# Designing a Three-Helix Minibinder Against a DUF721 Domain-Containing Protein

The target is a DUF721 domain-containing protein from an unclassified member of the Acidobacteriota, and the binder is a minibinder of 83 residues.

Target sequence: MERIDVTAPRAIVLALNRQPTTAGKVLFAWTLSAGAPLARAARASWHDGVLYLDPRTDTWRRELVRARPTLLGRLGGLLGPDAVRTIVITGTEDAR

Starting binder sequence: SVLKEFQRSIIDELQEQLSEKEKEYEKAKKEGNKKEARALKIIIKTLRYIIRKLRRYISNGEIEKAIEFLRKLLESDDFIFNQ

Every structure, contact and effect on binding described here comes from computer prediction and is at best a reasonable guess, since nothing has been measured.

## Helix 1 and helix 3 against the target's helices

Step 1 begins from the starting design, which is the current lead, and makes four replacements together: S9V + L14A + E20V on the binder's helix 1 and L73M on its helix 3. The set comes out far behind in the prediction. In the current lead, S9 hydrogen-bonds to the target's Q19 through both its backbone and its side chain, and V9 keeps only a nonpolar contact there. L14 rests against the target's A11 and A15, which A14 no longer reaches. E20 forms a salt bridge with the target's R18, and V20 has no charge to offer it. M73 still meets the target's A8 but loses I12. A likely reason is the combined loss of polar partners and side-chain bulk, though the step cannot divide the blame. The starting design stays the current lead.

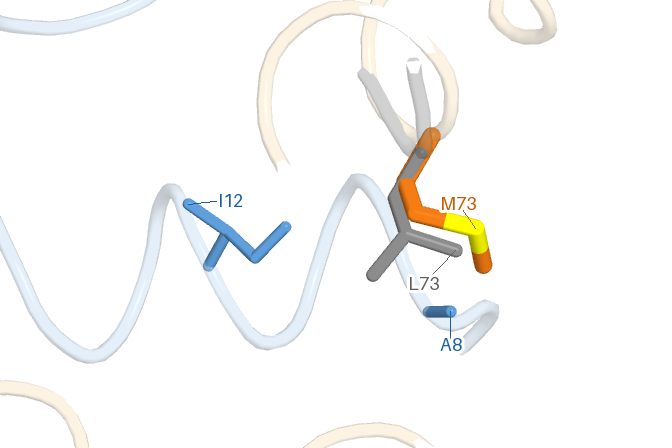
Close-up of L73M, with the old side chain in gray, the new one in orange, and the target's A8 and I12 in blue. Each close-up shows one of several predicted models, with close polar atoms joined by dashes; a bond that most other predictions lack is treated as absent in the text.

Step 2 returns to the starting design and tries F6Y + Q7I on helix 1 with L70W + R71F on helix 3. This combination is predicted to be strongly deleterious, and the model cannot settle on where the altered binder sits, so its new contacts can't be read. The old ones can. F6 nestles among the target's L16, Q19, K25 and F28, and Q7 also touches F28. L70 lies against I12 and F28 of the target. R71 hydrogen-bonds to the backbone of the target's L32 and rests on L32 and G35, despite having the like-charged R74 nearby. Tryptophan is much larger than leucine, and phenylalanine cannot replace arginine's hydrogen bond, so either change may contribute. The current lead is unchanged.

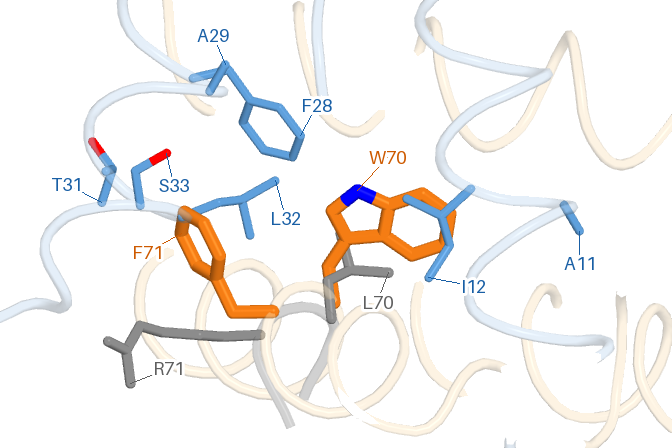
Close-up of R71F and L70W, with the variant laid onto the earlier design's pose and the target's A11, I12, F28, A29, T31, L32 and S33 drawn.

Step 3 tests E13A + Q17N + E20L along helix 1 and E64D on helix 3. It finishes far behind the current lead in the prediction. E13 lies along the target's A15, R18 and Q19, while A13 keeps only A15. Q17 hydrogen-bonds to the backbone of the target's A11 and also touches L14; the shorter N17 merely grazes A11. L20 gives up the salt bridge to the target's R18, although the binder's unchanged E16 now forms one with the same arginine. On helix 3, E64 pairs with the target's R40, which D64 only just reaches. The common thread may be shorter or uncharged side chains replacing ones that had reached polar partners. Nothing is carried forward.

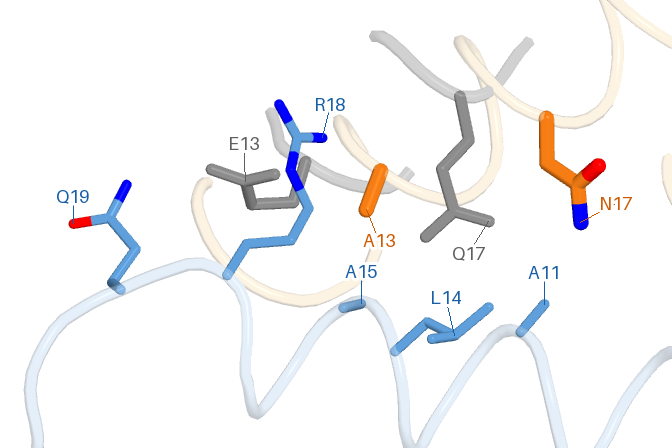
Close-up of E13A and Q17N, with the target's A11, L14, A15, R18 and Q19 drawn.

## Helix 2 and the C-terminal loop

Step 4 is a single replacement, I43D, on helix 2 of the binder. It is predicted to be beneficial, by a plain margin. I43 makes one nonpolar contact, with the target's T7. D43 keeps that contact, adds a hydrogen bond to T7 and forms a salt bridge with the target's R3. Some neighbors lose ground, since Y49 no longer meets the target's I4 and I80 moves off P9 and V13. The simplest inference is that a negative charge suits a spot beside a threonine and an arginine better than a greasy side chain does. The design carrying D43 becomes the current lead.

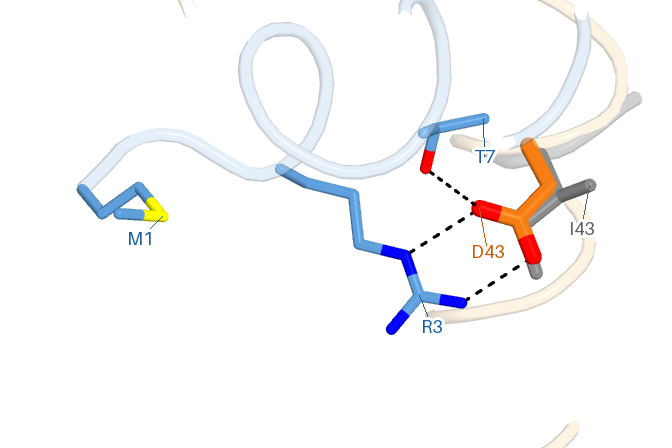
Close-up of I43D, with the target's M1, R3 and T7 drawn.

Step 5 builds on that lead with E16Y on helix 1, L73A on helix 3, and I80V + F81L in the C-terminal loop. The set comes out behind in the prediction. Position 16 only brushes the target's R18 before and after. L73 lies against the target's A8 and I12, and A73 hardly reaches them. The loop takes up new contacts: V80 and L81 each use their backbone to hydrogen-bond to the target's N17, and L81 meets L16, L78 and L79. In exchange, F81's contacts with the target's L32, S33 and R74 disappear. The smaller side chains at 73 and 81 may fill the surface less well, but four changes made together leave this open. The lead with D43 stands.

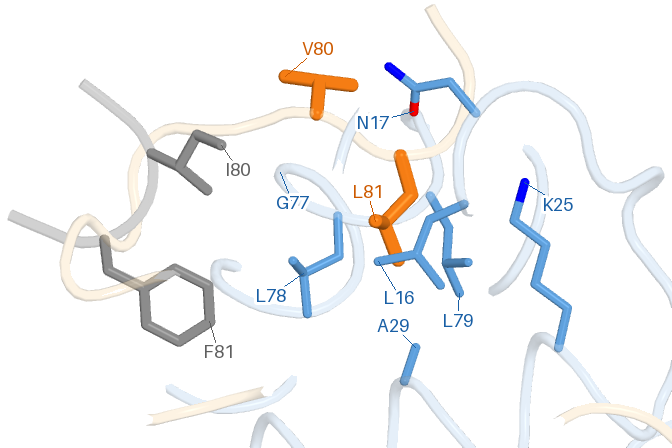
Close-up of F81L and I80V, with the old binder laid onto the new pose and the target's L16, N17, K25, A29, G77, L78 and L79 drawn.

## The aromatic pocket, the loop end and helix 3

Step 6 changes one residue, F6Y, on helix 1. It is predicted to be deleterious, though not severely. F6 sits among the target's L16, Q19, G24, K25 and F28. Y6 keeps all of these except L16 and gains two hydrogen bonds, one to T22 and one to the backbone of K25. On paper that looks like a fair trade, which makes the result instructive. Tyrosine's added hydroxyl is polar, and its cost in a largely nonpolar setting may outweigh the bonds it makes. F6 is kept.

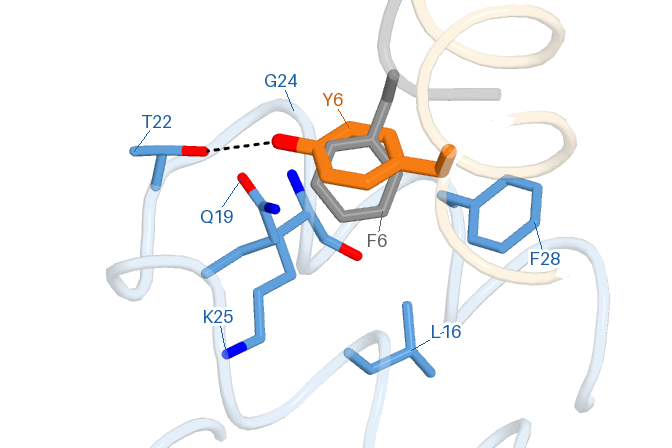
Close-up of F6Y, with the target's L16, Q19, T22, G24, K25 and F28 drawn.

Step 7 combines S9P on helix 1 with R71M + L73R + L74F on helix 3. The prediction puts it far behind the current lead, and again the model offers no trustworthy placement for the new binder. What stands to be lost is clear. S9 hydrogen-bonds to the target's Q19. R71 hydrogen-bonds to the backbone of both L32 and S33. L73 covers the target's A8 and I12, and L74 touches P9, I12, L32 and L78. Proline tends to disrupt a helix, and L73R sets a charge where a nonpolar side chain met nonpolar neighbors. Either could be enough, but the step does not separate them. The current lead is unchanged.

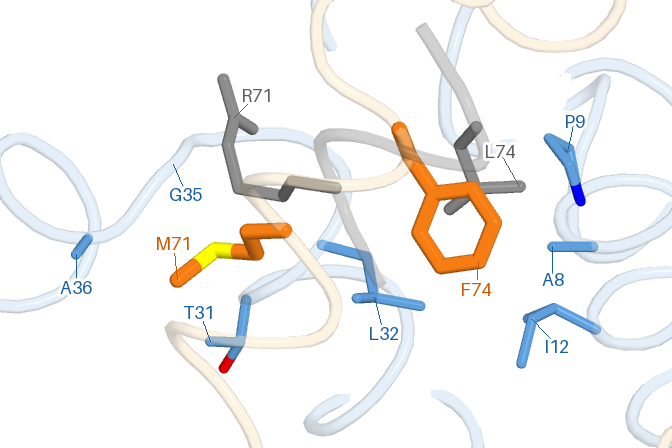
Close-up of R71M and L74F, with the target's A8, P9, I12, T31, L32, G35 and A36 drawn.

Step 8 makes one replacement in the C-terminal loop, F81P. It comes out behind in the prediction. F81 spreads over the target's L32, S33, R74 and L78, whereas P81 makes no lasting contact with the target. Losses appear elsewhere too: R71 drops its hydrogen bond to the backbone of S33, and S76 drops the one to the backbone of the target's D5. Proline is smaller than phenylalanine and has no aromatic ring, which plausibly accounts for the bare patch. F81 remains in the lead.

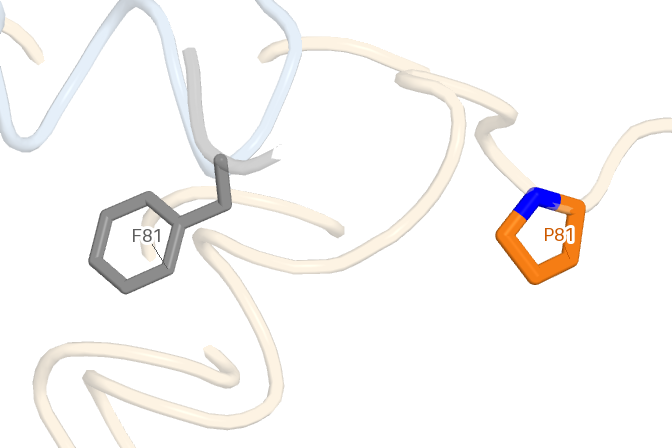
Close-up of F81P, with the old binder laid onto the new pose and no target residue close enough to be drawn.

Step 9 pairs F6Y on helix 1 with L70K + R71I + S76T on helix 3. This set is predicted to be strongly deleterious. Y6 now hydrogen-bonds to the target's Q19 but leaves G24. K70 still lies against the target's I12 and F28 but loses L32. I71 touches L32 without either of the backbone hydrogen bonds that R71 makes to L32 and S33. T76 only skims P9, where S76 had hydrogen-bonded to the backbone of D5. A charged lysine among nonpolar residues and the missing arginine are both plausible causes, but the four effects stay tangled. The lead with D43 holds.

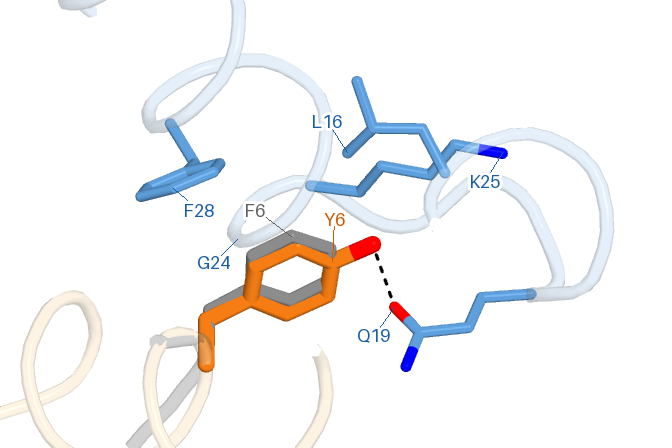
Close-up of F6Y, with the target's L16, Q19, G24, K25 and F28 drawn.

## Four positions across the helices and the loop

Step 10 brings together E16R on helix 1, I42R on helix 2, L70I on helix 3 and I80V in the loop. The combination is predicted to be beneficial, by a plain margin. The direct contacts say little about why. E16 had only grazed the target's R18, and R16 makes no lasting contact. I42 had rested on the target's R3, and R42 lets go of it. I70 meets the same three residues as L70 did, namely I12, F28 and L32, and V80 stays on L78 just as I80 did. Around them, E13 gains a salt bridge with the target's R18 as E20 loses its own, and L14 picks up I12. No single replacement can claim the gain. All four join D43 in the new current lead.

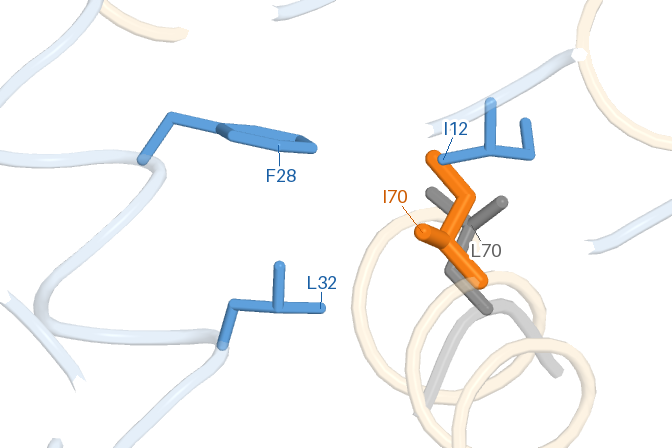
Close-up of L70I, with the target's I12, F28 and L32 drawn.

Step 11 changes D77S, in the loop just after helix 3. It comes out behind in the prediction. D77 touches the target's P9, and S77 keeps that contact while adding a hydrogen bond to the backbone of D5. The binder as a whole shifts, however: F6 loses the target's L16, and S9 loses its hydrogen bond to Q19. The local contacts therefore don't explain the drop. Losing a negative charge may matter, because D77 pairs with the target's R10 in the starting design, although that salt bridge is absent from the current lead. D77 stays.

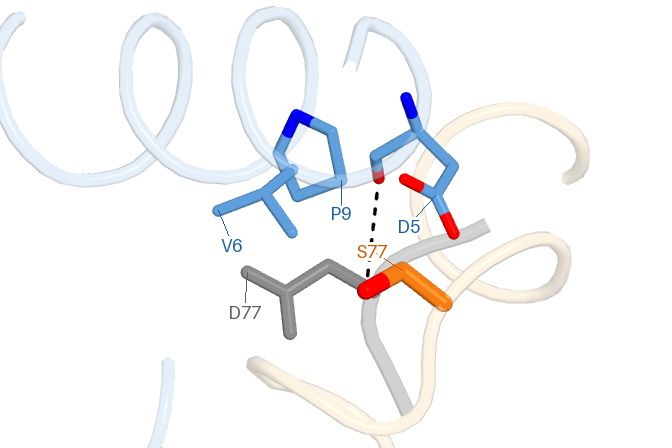
Close-up of D77S, with the target's D5, V6 and P9 drawn.

Step 12 puts F6Y alone into the new lead. It is predicted to be deleterious, to a moderate degree. The local exchange matches the one seen in the earlier background: the target's L16 is lost, while hydrogen bonds to T22 and to the backbone of K25 are gained. This time the pose also moves, V2 comes away from G24, and S9 gives up its hydrogen bond to Q19. The same inference applies, that a polar hydroxyl is a poor trade in this mostly nonpolar pocket. F6 is retained.

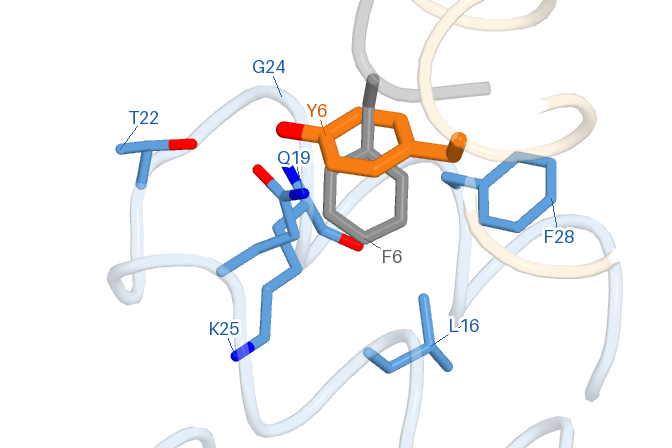
Close-up of F6Y, with the target's L16, Q19, T22, G24, K25 and F28 drawn.

## The nonpolar seam between helices 1 and 3

Step 13 tries L14M on helix 1, I50M on helix 2, and R71Q + L73W on helix 3. The prediction places it far behind. M14 keeps the target's I12 but loses A11 and A15. M50 holds on to A8 and adds I12. Q71 preserves the hydrogen bond to the backbone of L32, yet loses the broader contact with L32 and G35. W73 trades the target's I4 for P9 while staying on A8. One possible reason is the bulk of tryptophan in a space that had held leucine, but the set cannot confirm it. The current lead is unchanged.

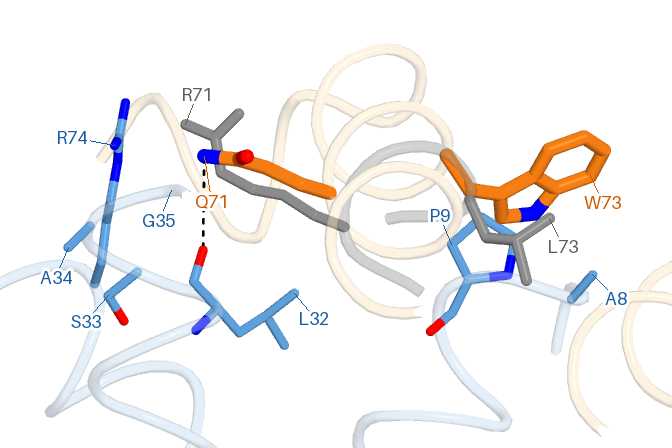
Close-up of R71Q and L73W, with the target's A8, P9, L32, S33, A34, G35 and R74 drawn.

Step 14 is one replacement on helix 3, I70L, which restores the starting residue at that position. It falls far behind the current lead in the prediction. L70 touches exactly the residues that I70 does: the target's I12, F28 and L32. The differences lie around it, where L14 loses I12 and I67 loses F28, while L73 gains I12 and L74 gains L78. Isoleucine and leucine are equally nonpolar and similar in size, so the contacts give no firm reason for so large a drop. The result does show that, with the other changes in place, the prediction depends on isoleucine here.

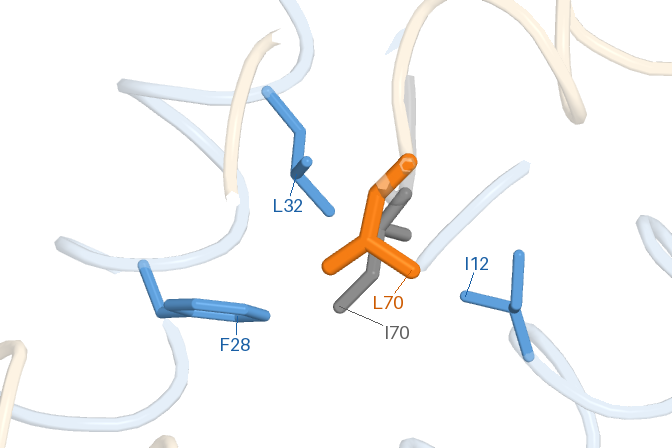
Close-up of I70L, with the target's I12, F28 and L32 drawn.

Step 15 returns to helix 1 with F6S. This is predicted to be strongly deleterious. S6 hydrogen-bonds to the backbone of the target's G24 and still touches F28, but the contacts with L16, Q19 and K25 are gone. Nearby, I67 also loses F28. Serine is small and polar, so it probably leaves much of the space once filled by the phenylalanine ring empty. F6 stays in the lead.

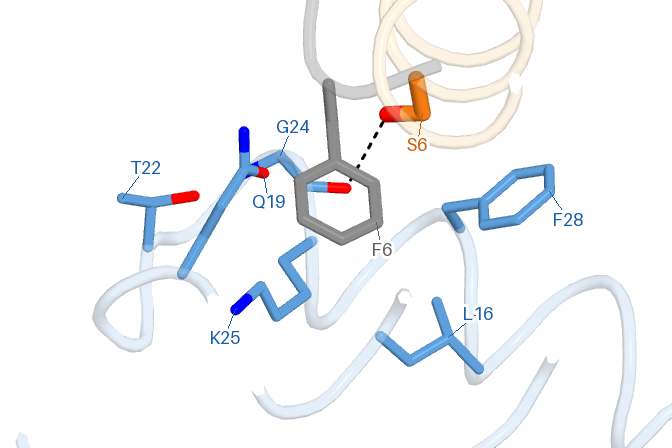
Close-up of F6S, with the target's L16, Q19, T22, G24, K25 and F28 drawn.

## Helix 2, the end of helix 3 and the loop

Step 16 makes the single replacement L47K on helix 2. It comes out far behind in the prediction, and the binder adopts a different pose. L47 only grazes the target's A11, and K47 makes no lasting contact, so direct contact explains little. Leucine is nonpolar and lysine is charged. One possibility is that L47 matters more to the binder's own packing than to the target, but the contacts listed here cannot settle that. L47 is kept.

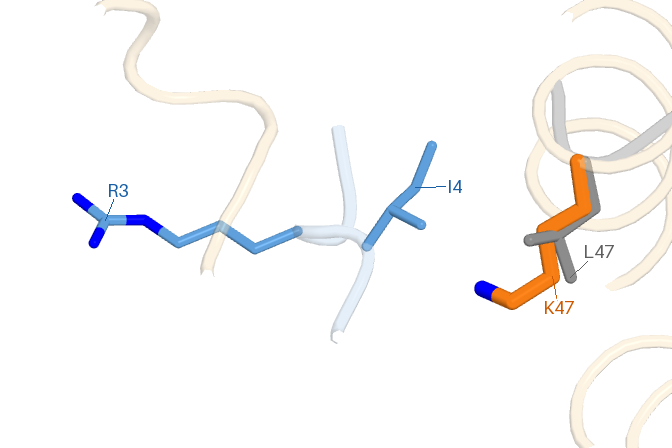
Close-up of L47K, with the old binder laid onto the new pose and the target's R3 and I4 drawn.

Step 17 replaces S76P near the end of helix 3. It is predicted to be strongly deleterious. S76 only skims the target's P9 in the current lead, and P76 has no lasting contact, so little is lost on the spot. The pose shifts, though, with F6 leaving the target's L16 and S9 losing its hydrogen bond to Q19. Proline lacks the backbone hydrogen that helices use for their internal bonding, so a disturbed helix end is a reasonable guess. S76 remains.

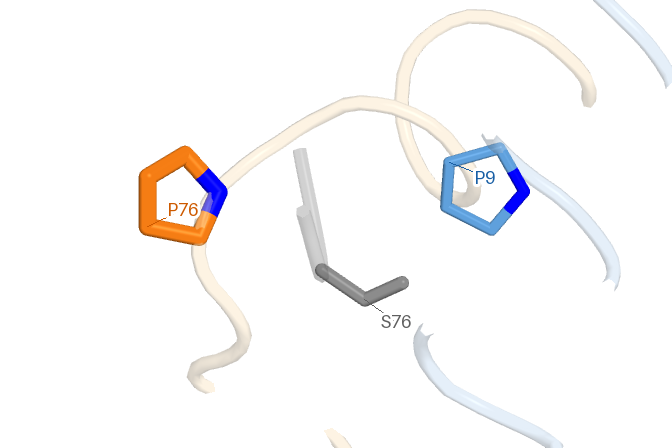
Close-up of S76P, with the target's P9 drawn.

Step 18 combines Y49L on helix 2, I67L + I70Y on helix 3, and F81W in the loop. The set finishes far behind the current lead in the prediction, in a different pose. Y49's slight touch on the target's I4 is lost. L67 keeps F28 and gains L16, but gives up T31 and L32. Y70 hydrogen-bonds to the backbone of T7 and still meets F28, while losing I12 and L32. W81 finds a wide new set of neighbors: the target's V6, A8, T31, L32, G35 and A36. More contact at one position clearly doesn't guarantee a better prediction. Tyrosine's size and polarity at 70 may be part of the trouble, though the step can't isolate it. The lead does not change.

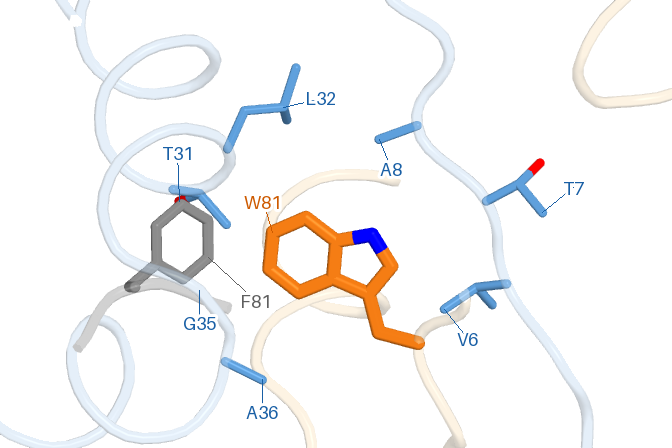
Close-up of F81W, with the old binder laid onto the new pose and the target's V6, T7, A8, T31, L32, G35 and A36 drawn.

Step 19 takes E68L + L74F on helix 3 with F81L + Q83M in the loop. It comes out behind in the prediction. Position 68 has no lasting contact before or after. F74 keeps the target's P9, I12 and L32 and adds V13, and L81 stays on R74 as F81 did. M83 loses Q83's faint touch on G73, R74 and G77. Meanwhile R16 ends up near the like-charged R18 of the target. The direct contacts are mostly preserved, so they do not explain the result. The current lead is unchanged.

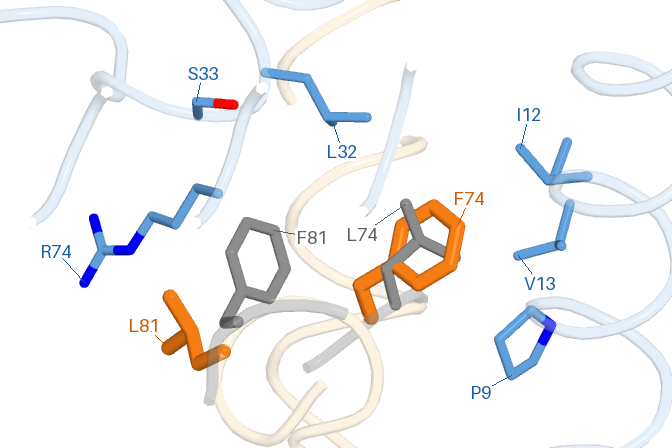
Close-up of L74F and F81L, with the target's P9, I12, V13, L32, S33 and R74 drawn.

The best design overall is therefore the lead from step 10, which carries E16R + I42R + I43D + L70I + I80V relative to the start.

Final binder sequence: SVLKEFQRSIIDELQRQLSEKEKEYEKAKKEGNKKEARALKRDIKTLRYIIRKLRRYISNGEIEKAIEFIRKLLESDDFVFNQ

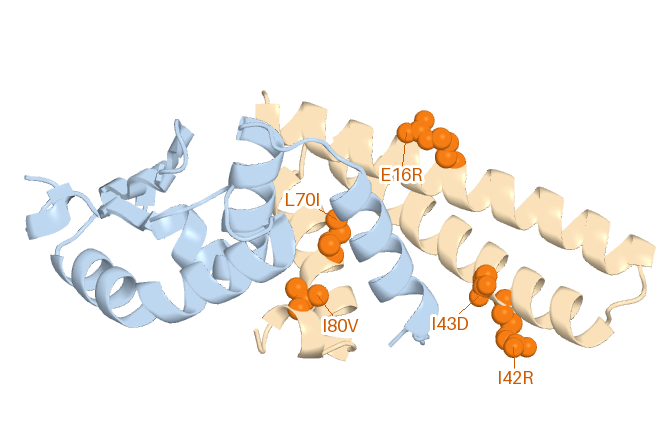
The whole final complex, with the target in pale blue, the binder in pale orange, and the side chains that differ from the start shown as orange spheres.

## What this target wants from a binder

The predictions favor a nonpolar seam formed by helices 1 and 3, with polar contacts around it. The clearest demand is at position 6, where phenylalanine fills a pocket lined by the target's L16, Q19, G24, K25 and F28. Tyrosine falls behind there even when it gains hydrogen bonds, and serine does much worse. Position 70, facing I12, F28 and L32, favors isoleucine. Going back to leucine is costly in the final background, while tryptophan, lysine and tyrosine appear only in sets that lose.

On helix 2, position 43 favors aspartate beside the target's T7. The salt bridge to R3 that accompanies its arrival is not listed in the final model, but the hydrogen bond to T7 is. Position 47 favors leucine over lysine, probably for reasons beyond direct contact.

At the end of helix 3 and in the loop, proline is best avoided at 76 and 81. D77 is favored over serine, and F81 is a sound choice, although leucine and tryptophan there were tried only alongside other changes.

Other lessons are more tentative. Keeping R71 for its hydrogen bond to the backbone of L32, leucines at 14, 73 and 74, and the polar or charged residues S9, E13, Q17 and E64 fits every prediction here, but their replacements were never tested alone. Likewise, R16, R42 and V80 arrived as part of a winning group, so their separate worth remains unknown.